Engineer: A tyrosine on one of the target's helices sits among several of the binder's side chains. The target is a MerR family transcriptional regulator from Lactobacillaceae, possibly just one domain of it, and the binder is a 73-residue minibinder.

The target sequence is MKISEIAKLTGTPISTIRYYDDLGLLCSVQRNQQQQREFSEEDVVWLKKLKKLHASGLTLGTLAQYVCISDQDKSARIKRQELLLRQKNKILADMDQLRDALSVIDDEIDSPTFFEK

The starting binder is GAYDRMAKKLVLQALEKFGVSKEAVGFEEVDAGNFSKTLAKIFKLAVLTFDEREVDAFVLELLEQYDEFVENQ

How do they meet?

Analyst: Every structure and binding effect here is computed rather than measured. That tyrosine is the target's Tyr19. The binder's second helix lies against it and the target's Arg18, Asp22 and Leu23. The third helix also touches it, running from the target's Thr59 and His54 to its Ser15 and Pro13.

Engineer: Does changing the binder's Ser36 to Phe and Leu63 to Tyr improve or worsen binding?

Analyst: It worsens predicted binding greatly, leaving no reliable placement. Ser36 hydrogen-bonds to target Asp22, and Leu63 rests against target Ser15 and Tyr19. Phenylalanine cannot make that bond, and either ring may crowd the tyrosine. The starting design stays.

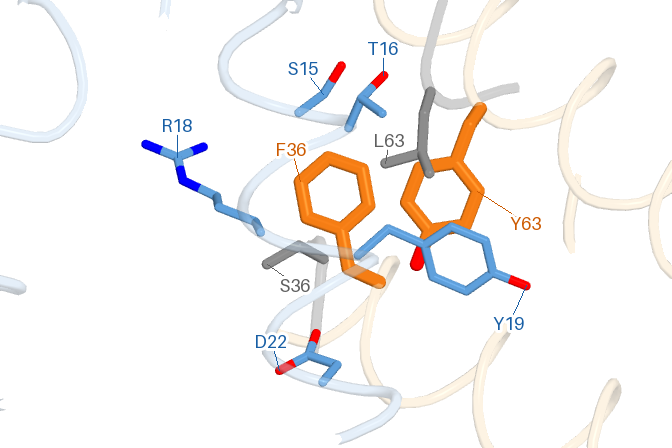
Ser36 to Phe and Leu63 to Tyr near target Ser15, Tyr19 and Asp22, with old side chains gray, new ones orange and target residues blue. Only one of the repeated predictions is pictured each time, with dashes for its possible hydrogen bonds; a bond that most other predictions lack is treated as absent in the text.

Engineer: Would you expect Asp56 to Tyr with Asp67 to Phe to destabilise the complex?

Analyst: Yes, it is likely much less stable, and its arrangement is uncertain. Asp56 hydrogen-bonds to target His54, and Asp67 to target Ser15. Replacing both carboxylates with rings plausibly removes anchors at opposite ends of the third helix.

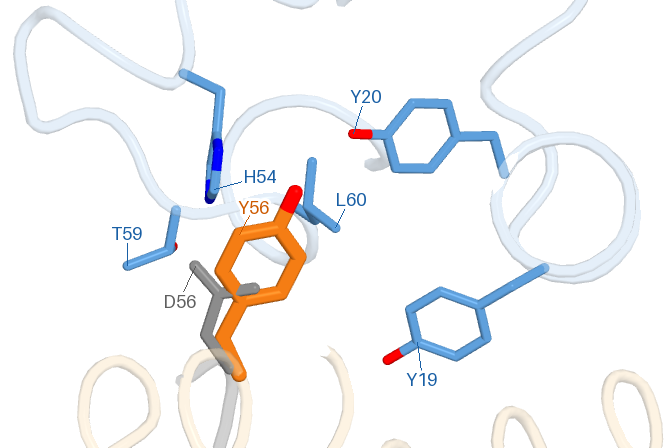
Asp56 to Tyr, laid onto the earlier pose, near target His54, Thr59 and Leu60.

Engineer: Could Ala40 to Leu with Asp67 to Arg give a tighter hold?

Analyst: No, the predicted hold is far looser, with no dependable pose. Ala40 nestles among target Tyr19, Asp22 and Leu23, where a branched leucine may fit poorly. Arginine also reverses the charge beside target Ser15, so either change could be responsible.

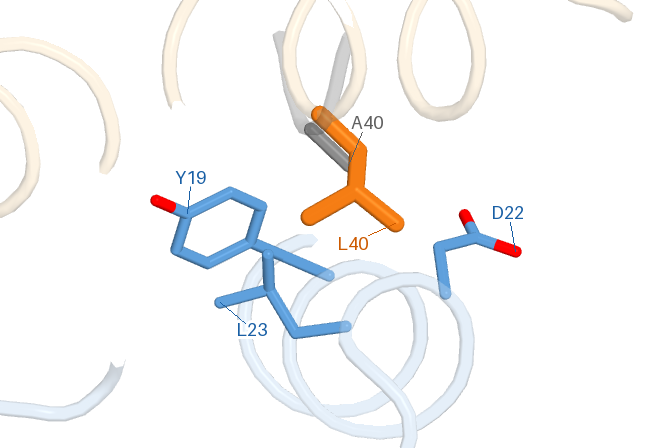
Ala40 to Leu, laid onto the earlier pose, among target Tyr19, Asp22 and Leu23.

Engineer: Should a variant with Glu52 to Tyr and Asp67 to Glu bind worse than the best design so far?

Analyst: Yes, it is predicted to be far worse, and its position is unresolved. Glu52 hydrogen-bonds to target Thr59 and the backbone of target Gly61 and Thr62, a network tyrosine is unlikely to reproduce. Glu67 keeps the charge, but its extra length may matter too.

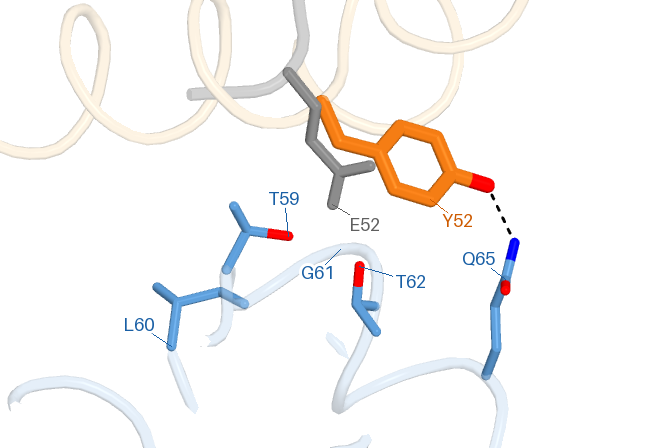
Glu52 to Tyr beside target Thr59, Gly61 and Thr62.

Engineer: Pick the word for binding with Asp56 to Phe and Asp67 to Val: stronger or weaker?

Analyst: Much weaker in the prediction, with no trustworthy pose. Neither new side chain can hydrogen-bond, so the aspartates' links to target His54 and Ser15 cannot be replaced.

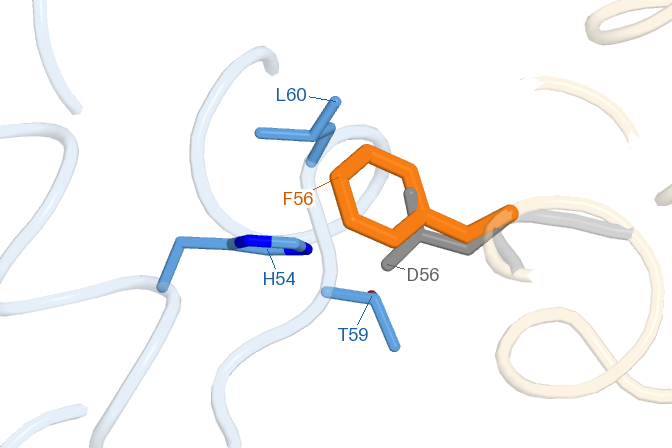
Asp56 to Phe, laid onto the earlier pose, near target His54, Thr59 and Leu60.

Engineer: Does Phe43 to Trp with Asp56 to Ser help or hurt binding?

Analyst: Neither; the prediction looks neutral, so the starting design stays. Phe43 touches target Leu23 and Gly61, and the larger tryptophan also reaches target Tyr19 and Leu60. Ser56 loses the bond to target His54 and only grazes target Leu60, while the binder's Ser36 trades its bond with target Asp22 for one to the target's Ser15 backbone. Gains and losses may cancel, but the His54 bond appears dispensable here.

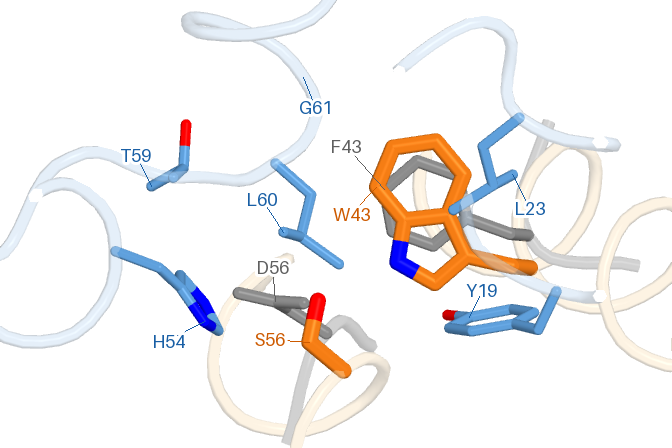
Phe43 to Trp and Asp56 to Ser near target Tyr19, Leu23, His54 and Leu60.

Engineer: Would Ser36 to Thr with Ala40 to Met destabilise the complex?

Analyst: No, it is likely stabilised, and this becomes the best design so far. Threonine keeps the hydrogen bond to target Asp22 and, with an extra methyl group, adds contact with target Ser15. Met40 touches the same residues as alanine did. The backbone of the binder's Ala32 and Gly33 now hydrogen-bonds to target Arg18, though the binder's Phe43 loses touch with target Leu23. Neither change can take the credit alone.

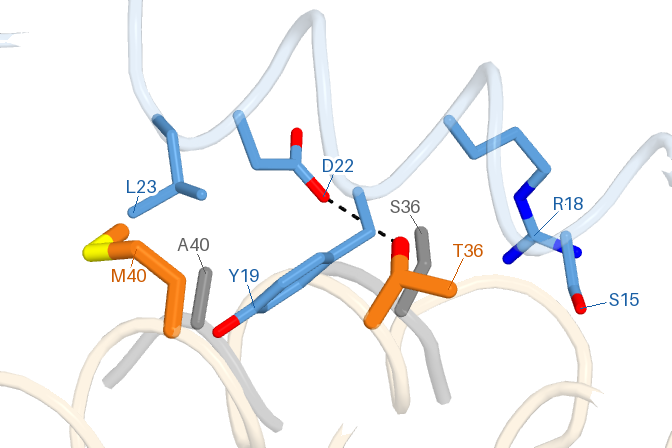
Ser36 to Thr and Ala40 to Met against target Ser15, Arg18, Tyr19, Asp22 and Leu23.

Engineer: Could returning Met40 to Ala, along with Phe43 to Glu, tighten the hold?

Analyst: Yes, a tighter hold is predicted, and both changes carry forward. Ala40 still meets target Tyr19, Asp22 and Leu23. Phe43 was touching only target Gly61, and glutamate just brushes that residue and target Tyr19 and Leu23. The contacts don't explain the gain, but neither the methionine nor the ring seems necessary.

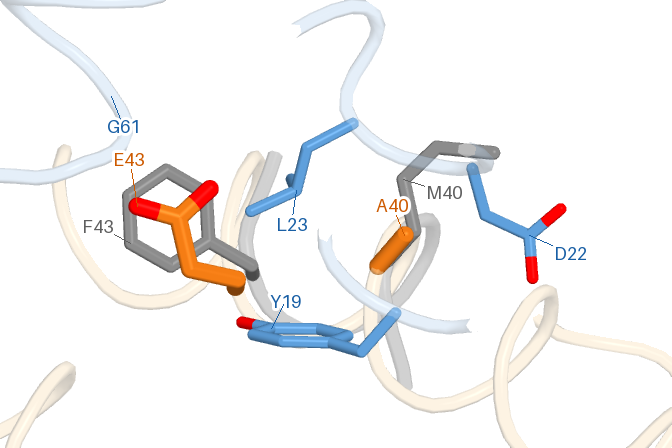
Met40 to Ala and Phe43 to Glu near target Tyr19, Asp22, Leu23 and Gly61.

Engineer: Should Glu52 to Arg with Asp56 to Tyr bind worse than the best design so far?

Analyst: Yes, far worse by prediction, with no settled placement. At this stage Glu52 hydrogen-bonds to target Thr59 and Thr62, and Asp56 to target His54 and the target's Leu60 backbone. A positive charge and a bulky ring probably suit this cluster of hydrogen-bond donors poorly.

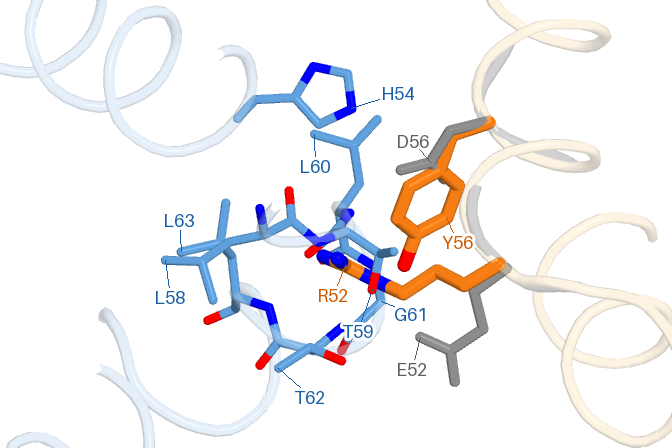
Glu52 to Arg and Asp56 to Tyr, laid onto the earlier pose, near target His54, Thr59, Leu60 and Thr62.

Engineer: With Lys37 to Gln and Val59 to Leu, is binding stronger or weaker?

Analyst: Stronger, as modelled, making this the best design so far. Position 37 still touches target Asp22 and hydrogen-bonds to it through the binder's backbone, which needs no lysine. Leu59 lies against target Tyr19, as valine did. The longer side chain may cover the ring better, but the contacts are unchanged and don't settle the cause.

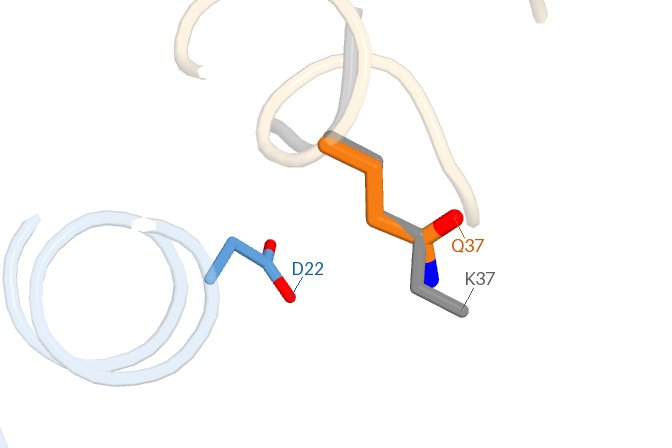
Lys37 to Gln beside target Asp22.

Engineer: Does changing the binder's Lys22 to Glu and Arg53 to Lys improve or worsen binding?

Analyst: Neither; computed binding is about the same, and the changes are not kept. Position 22 sits in a loop with no lasting target contact either way. Lys53, like the arginine, only skims target Gly57 and Thr59, so little is presumably at stake.

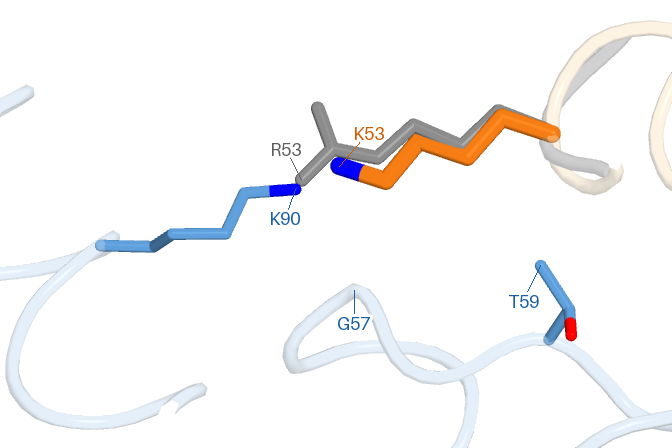
Arg53 to Lys near target Gly57 and Thr59.

Engineer: Would you expect Thr36 to Tyr with Asp56 to Asn to destabilise the complex?

Analyst: Yes, it is likely destabilised severely, and the pose becomes uncertain. Thr36 fits among target Ser15, Arg18, Tyr19 and Asp22, where a ring may have no room. Asparagine keeps aspartate's size but drops the charge beside target His54. Since serine was tolerated there in another pairing, I suspect the tyrosine more.

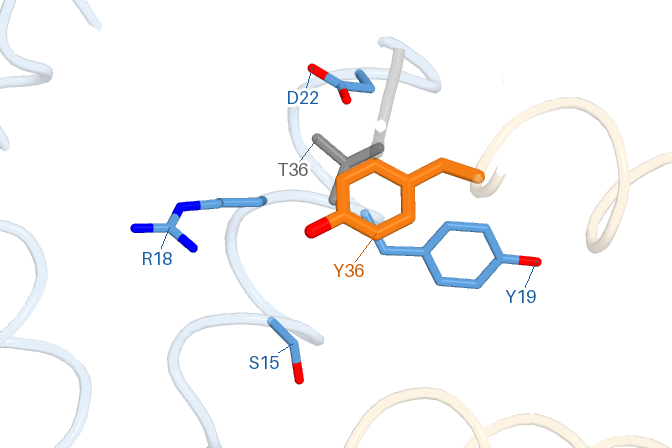
Thr36 to Tyr among target Ser15, Arg18, Tyr19 and Asp22.

Engineer: Could going back, Thr36 to Ser and Gln37 to Lys, give a tighter hold?

Analyst: No, the predicted hold is looser. Both positions keep their bonds to target Asp22, but serine loses the contact with target Ser15, and the binder's Ala32 and Gly33 let go of target Arg18. Those backbone bonds first appeared alongside Thr36, while Lys37 was still present, which suggests threonine helps seat the neighbouring loop.

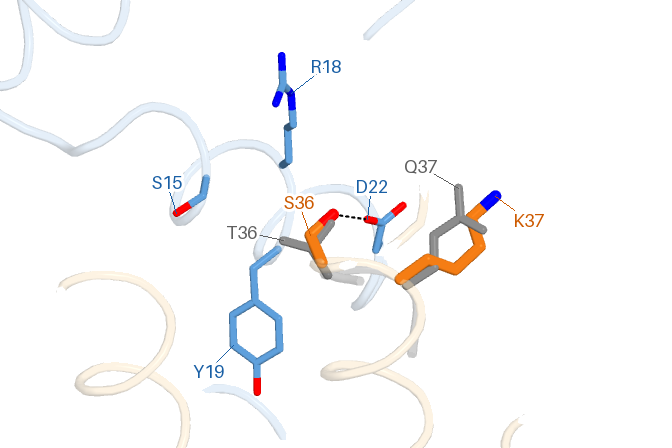
Thr36 to Ser and Gln37 to Lys near target Ser15, Arg18 and Asp22.

Engineer: Should changing the binder's Leu60 and Leu63 both to Phe make it bind worse than the best design so far?

Analyst: Yes, it should bind far worse, with no credible pose predicted. Both leucines rest on target Tyr19, with Leu60 also meeting the target's own Leu60, and Leu63 meeting target Ser15. Phenylalanine is hydrophobic too, so the likely problem is size or shape.

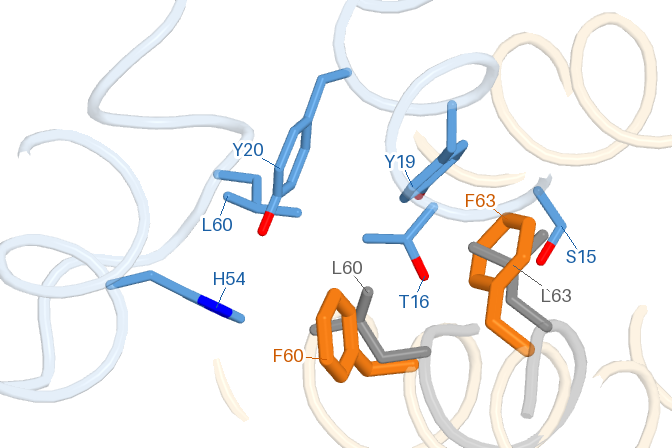
The binder's Leu60 to Phe and Leu63 to Phe near target Ser15, Tyr19 and Leu60.

Engineer: For Ala40 to Arg with Asp67 to Glu, is the word stronger or weaker?

Analyst: Weaker, by a large predicted margin. Arg40 hydrogen-bonds to the target's Asp22 backbone but loses alanine's contact with target Tyr19. Glu67 still touches target Pro13, adds target Ile14, and bonds to the target's Ser15 backbone. The binder's loop also loses its bonds to target Arg18, so the longer side chains may be nudging the binder out of place.

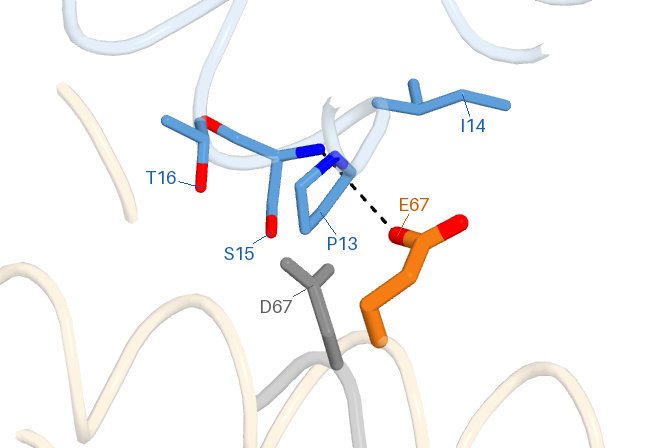
Asp67 to Glu beside target Pro13, Ile14 and Ser15.

Engineer: Does Ala40 to Arg with Asp56 to Phe improve or worsen binding?

Analyst: It worsens modelled binding sharply, and no pose is convincing. Arginine puts a long, charged side chain where alanine meets target Tyr19 and Leu23. Phenylalanine cannot make aspartate's bonds to target His54 and Leu60. Either could be enough.

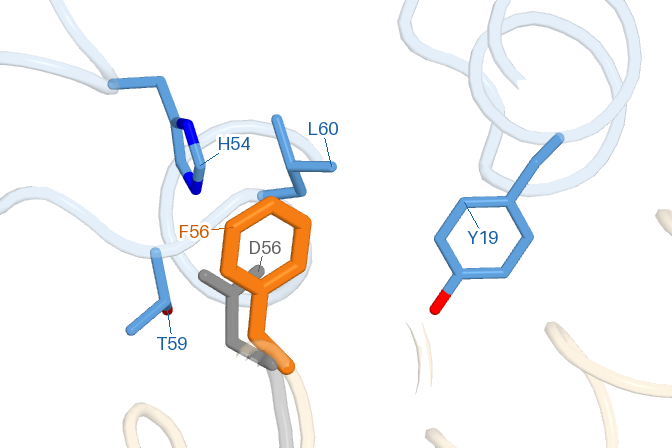
Asp56 to Phe, laid onto the earlier pose, near target Tyr19, His54, Thr59 and Leu60.

Engineer: Would Thr36 to Leu with Arg53 to Glu destabilise the complex?

Analyst: Yes, it is likely far less stable, with the placement in doubt. Leucine is bulkier than threonine and has no hydroxyl for target Asp22. Arg53 only skims the target, so position 36 is the likelier cause, although a new negative charge near the binder's Glu52 and Asp56 could contribute.

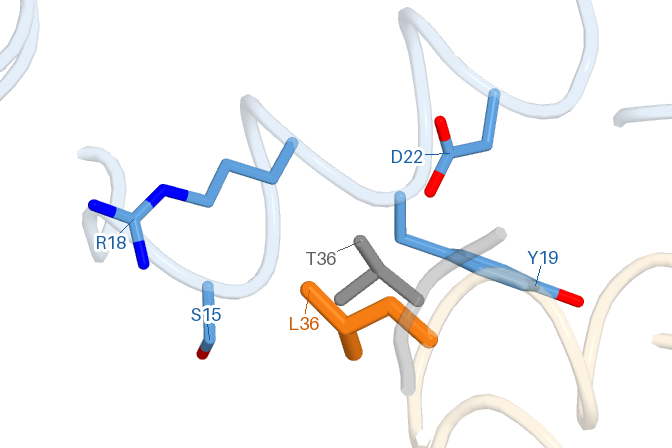
Thr36 to Leu among target Ser15, Arg18, Tyr19 and Asp22.

Engineer: Which design comes out best overall?

Analyst: The one carrying Ser36 to Thr, Lys37 to Gln, Phe43 to Glu and Val59 to Leu. It is predicted to bind far better than the start, with a confidently modelled interface.

Its sequence is GAYDRMAKKLVLQALEKFGVSKEAVGFEEVDAGNFTQTLAKIEKLAVLTFDEREVDAFLLELLEQYDEFVENQ

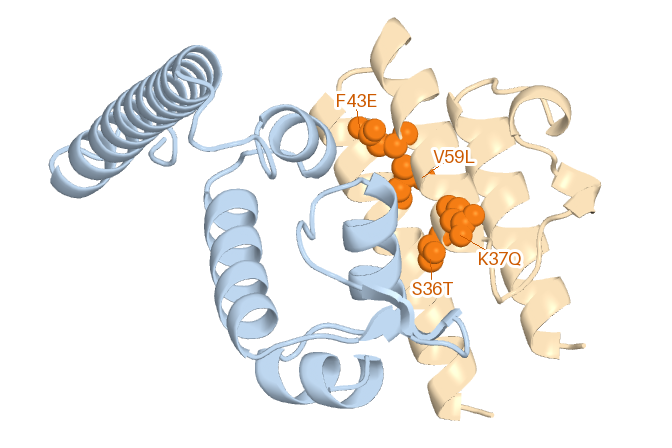
The final complex, with the target pale blue, the binder pale orange and the side chains that differ from the start as orange spheres.

Engineer: What does this target want from a binder?

Analyst: The predictions favor aliphatic side chains around target Tyr19: the binder's Leu39, Leu59, Leu60 and Leu63, with alanine at 40, where methionine is also tolerated. Position 36 suits a small hydroxyl side chain for target Asp22, preferably threonine, with the backbone of 32 and 33 meeting target Arg18. Gln37 lies against target Asp22, and Glu43 against target Leu23, where no ring is needed.

Along the binder's third helix they favor keeping the acids: Glu52 for target Thr59 and Thr62, Asp56 for target His54 and the Leu60 backbone, and Asp67 for target Ser15. They disfavor variants with rings at 36, 52, 56, 60 or 63, leucine at 36 or 40, arginine at 40 or 52, or any tested replacement of Asp67. Every change came paired with another, so these preferences for individual positions remain inferences.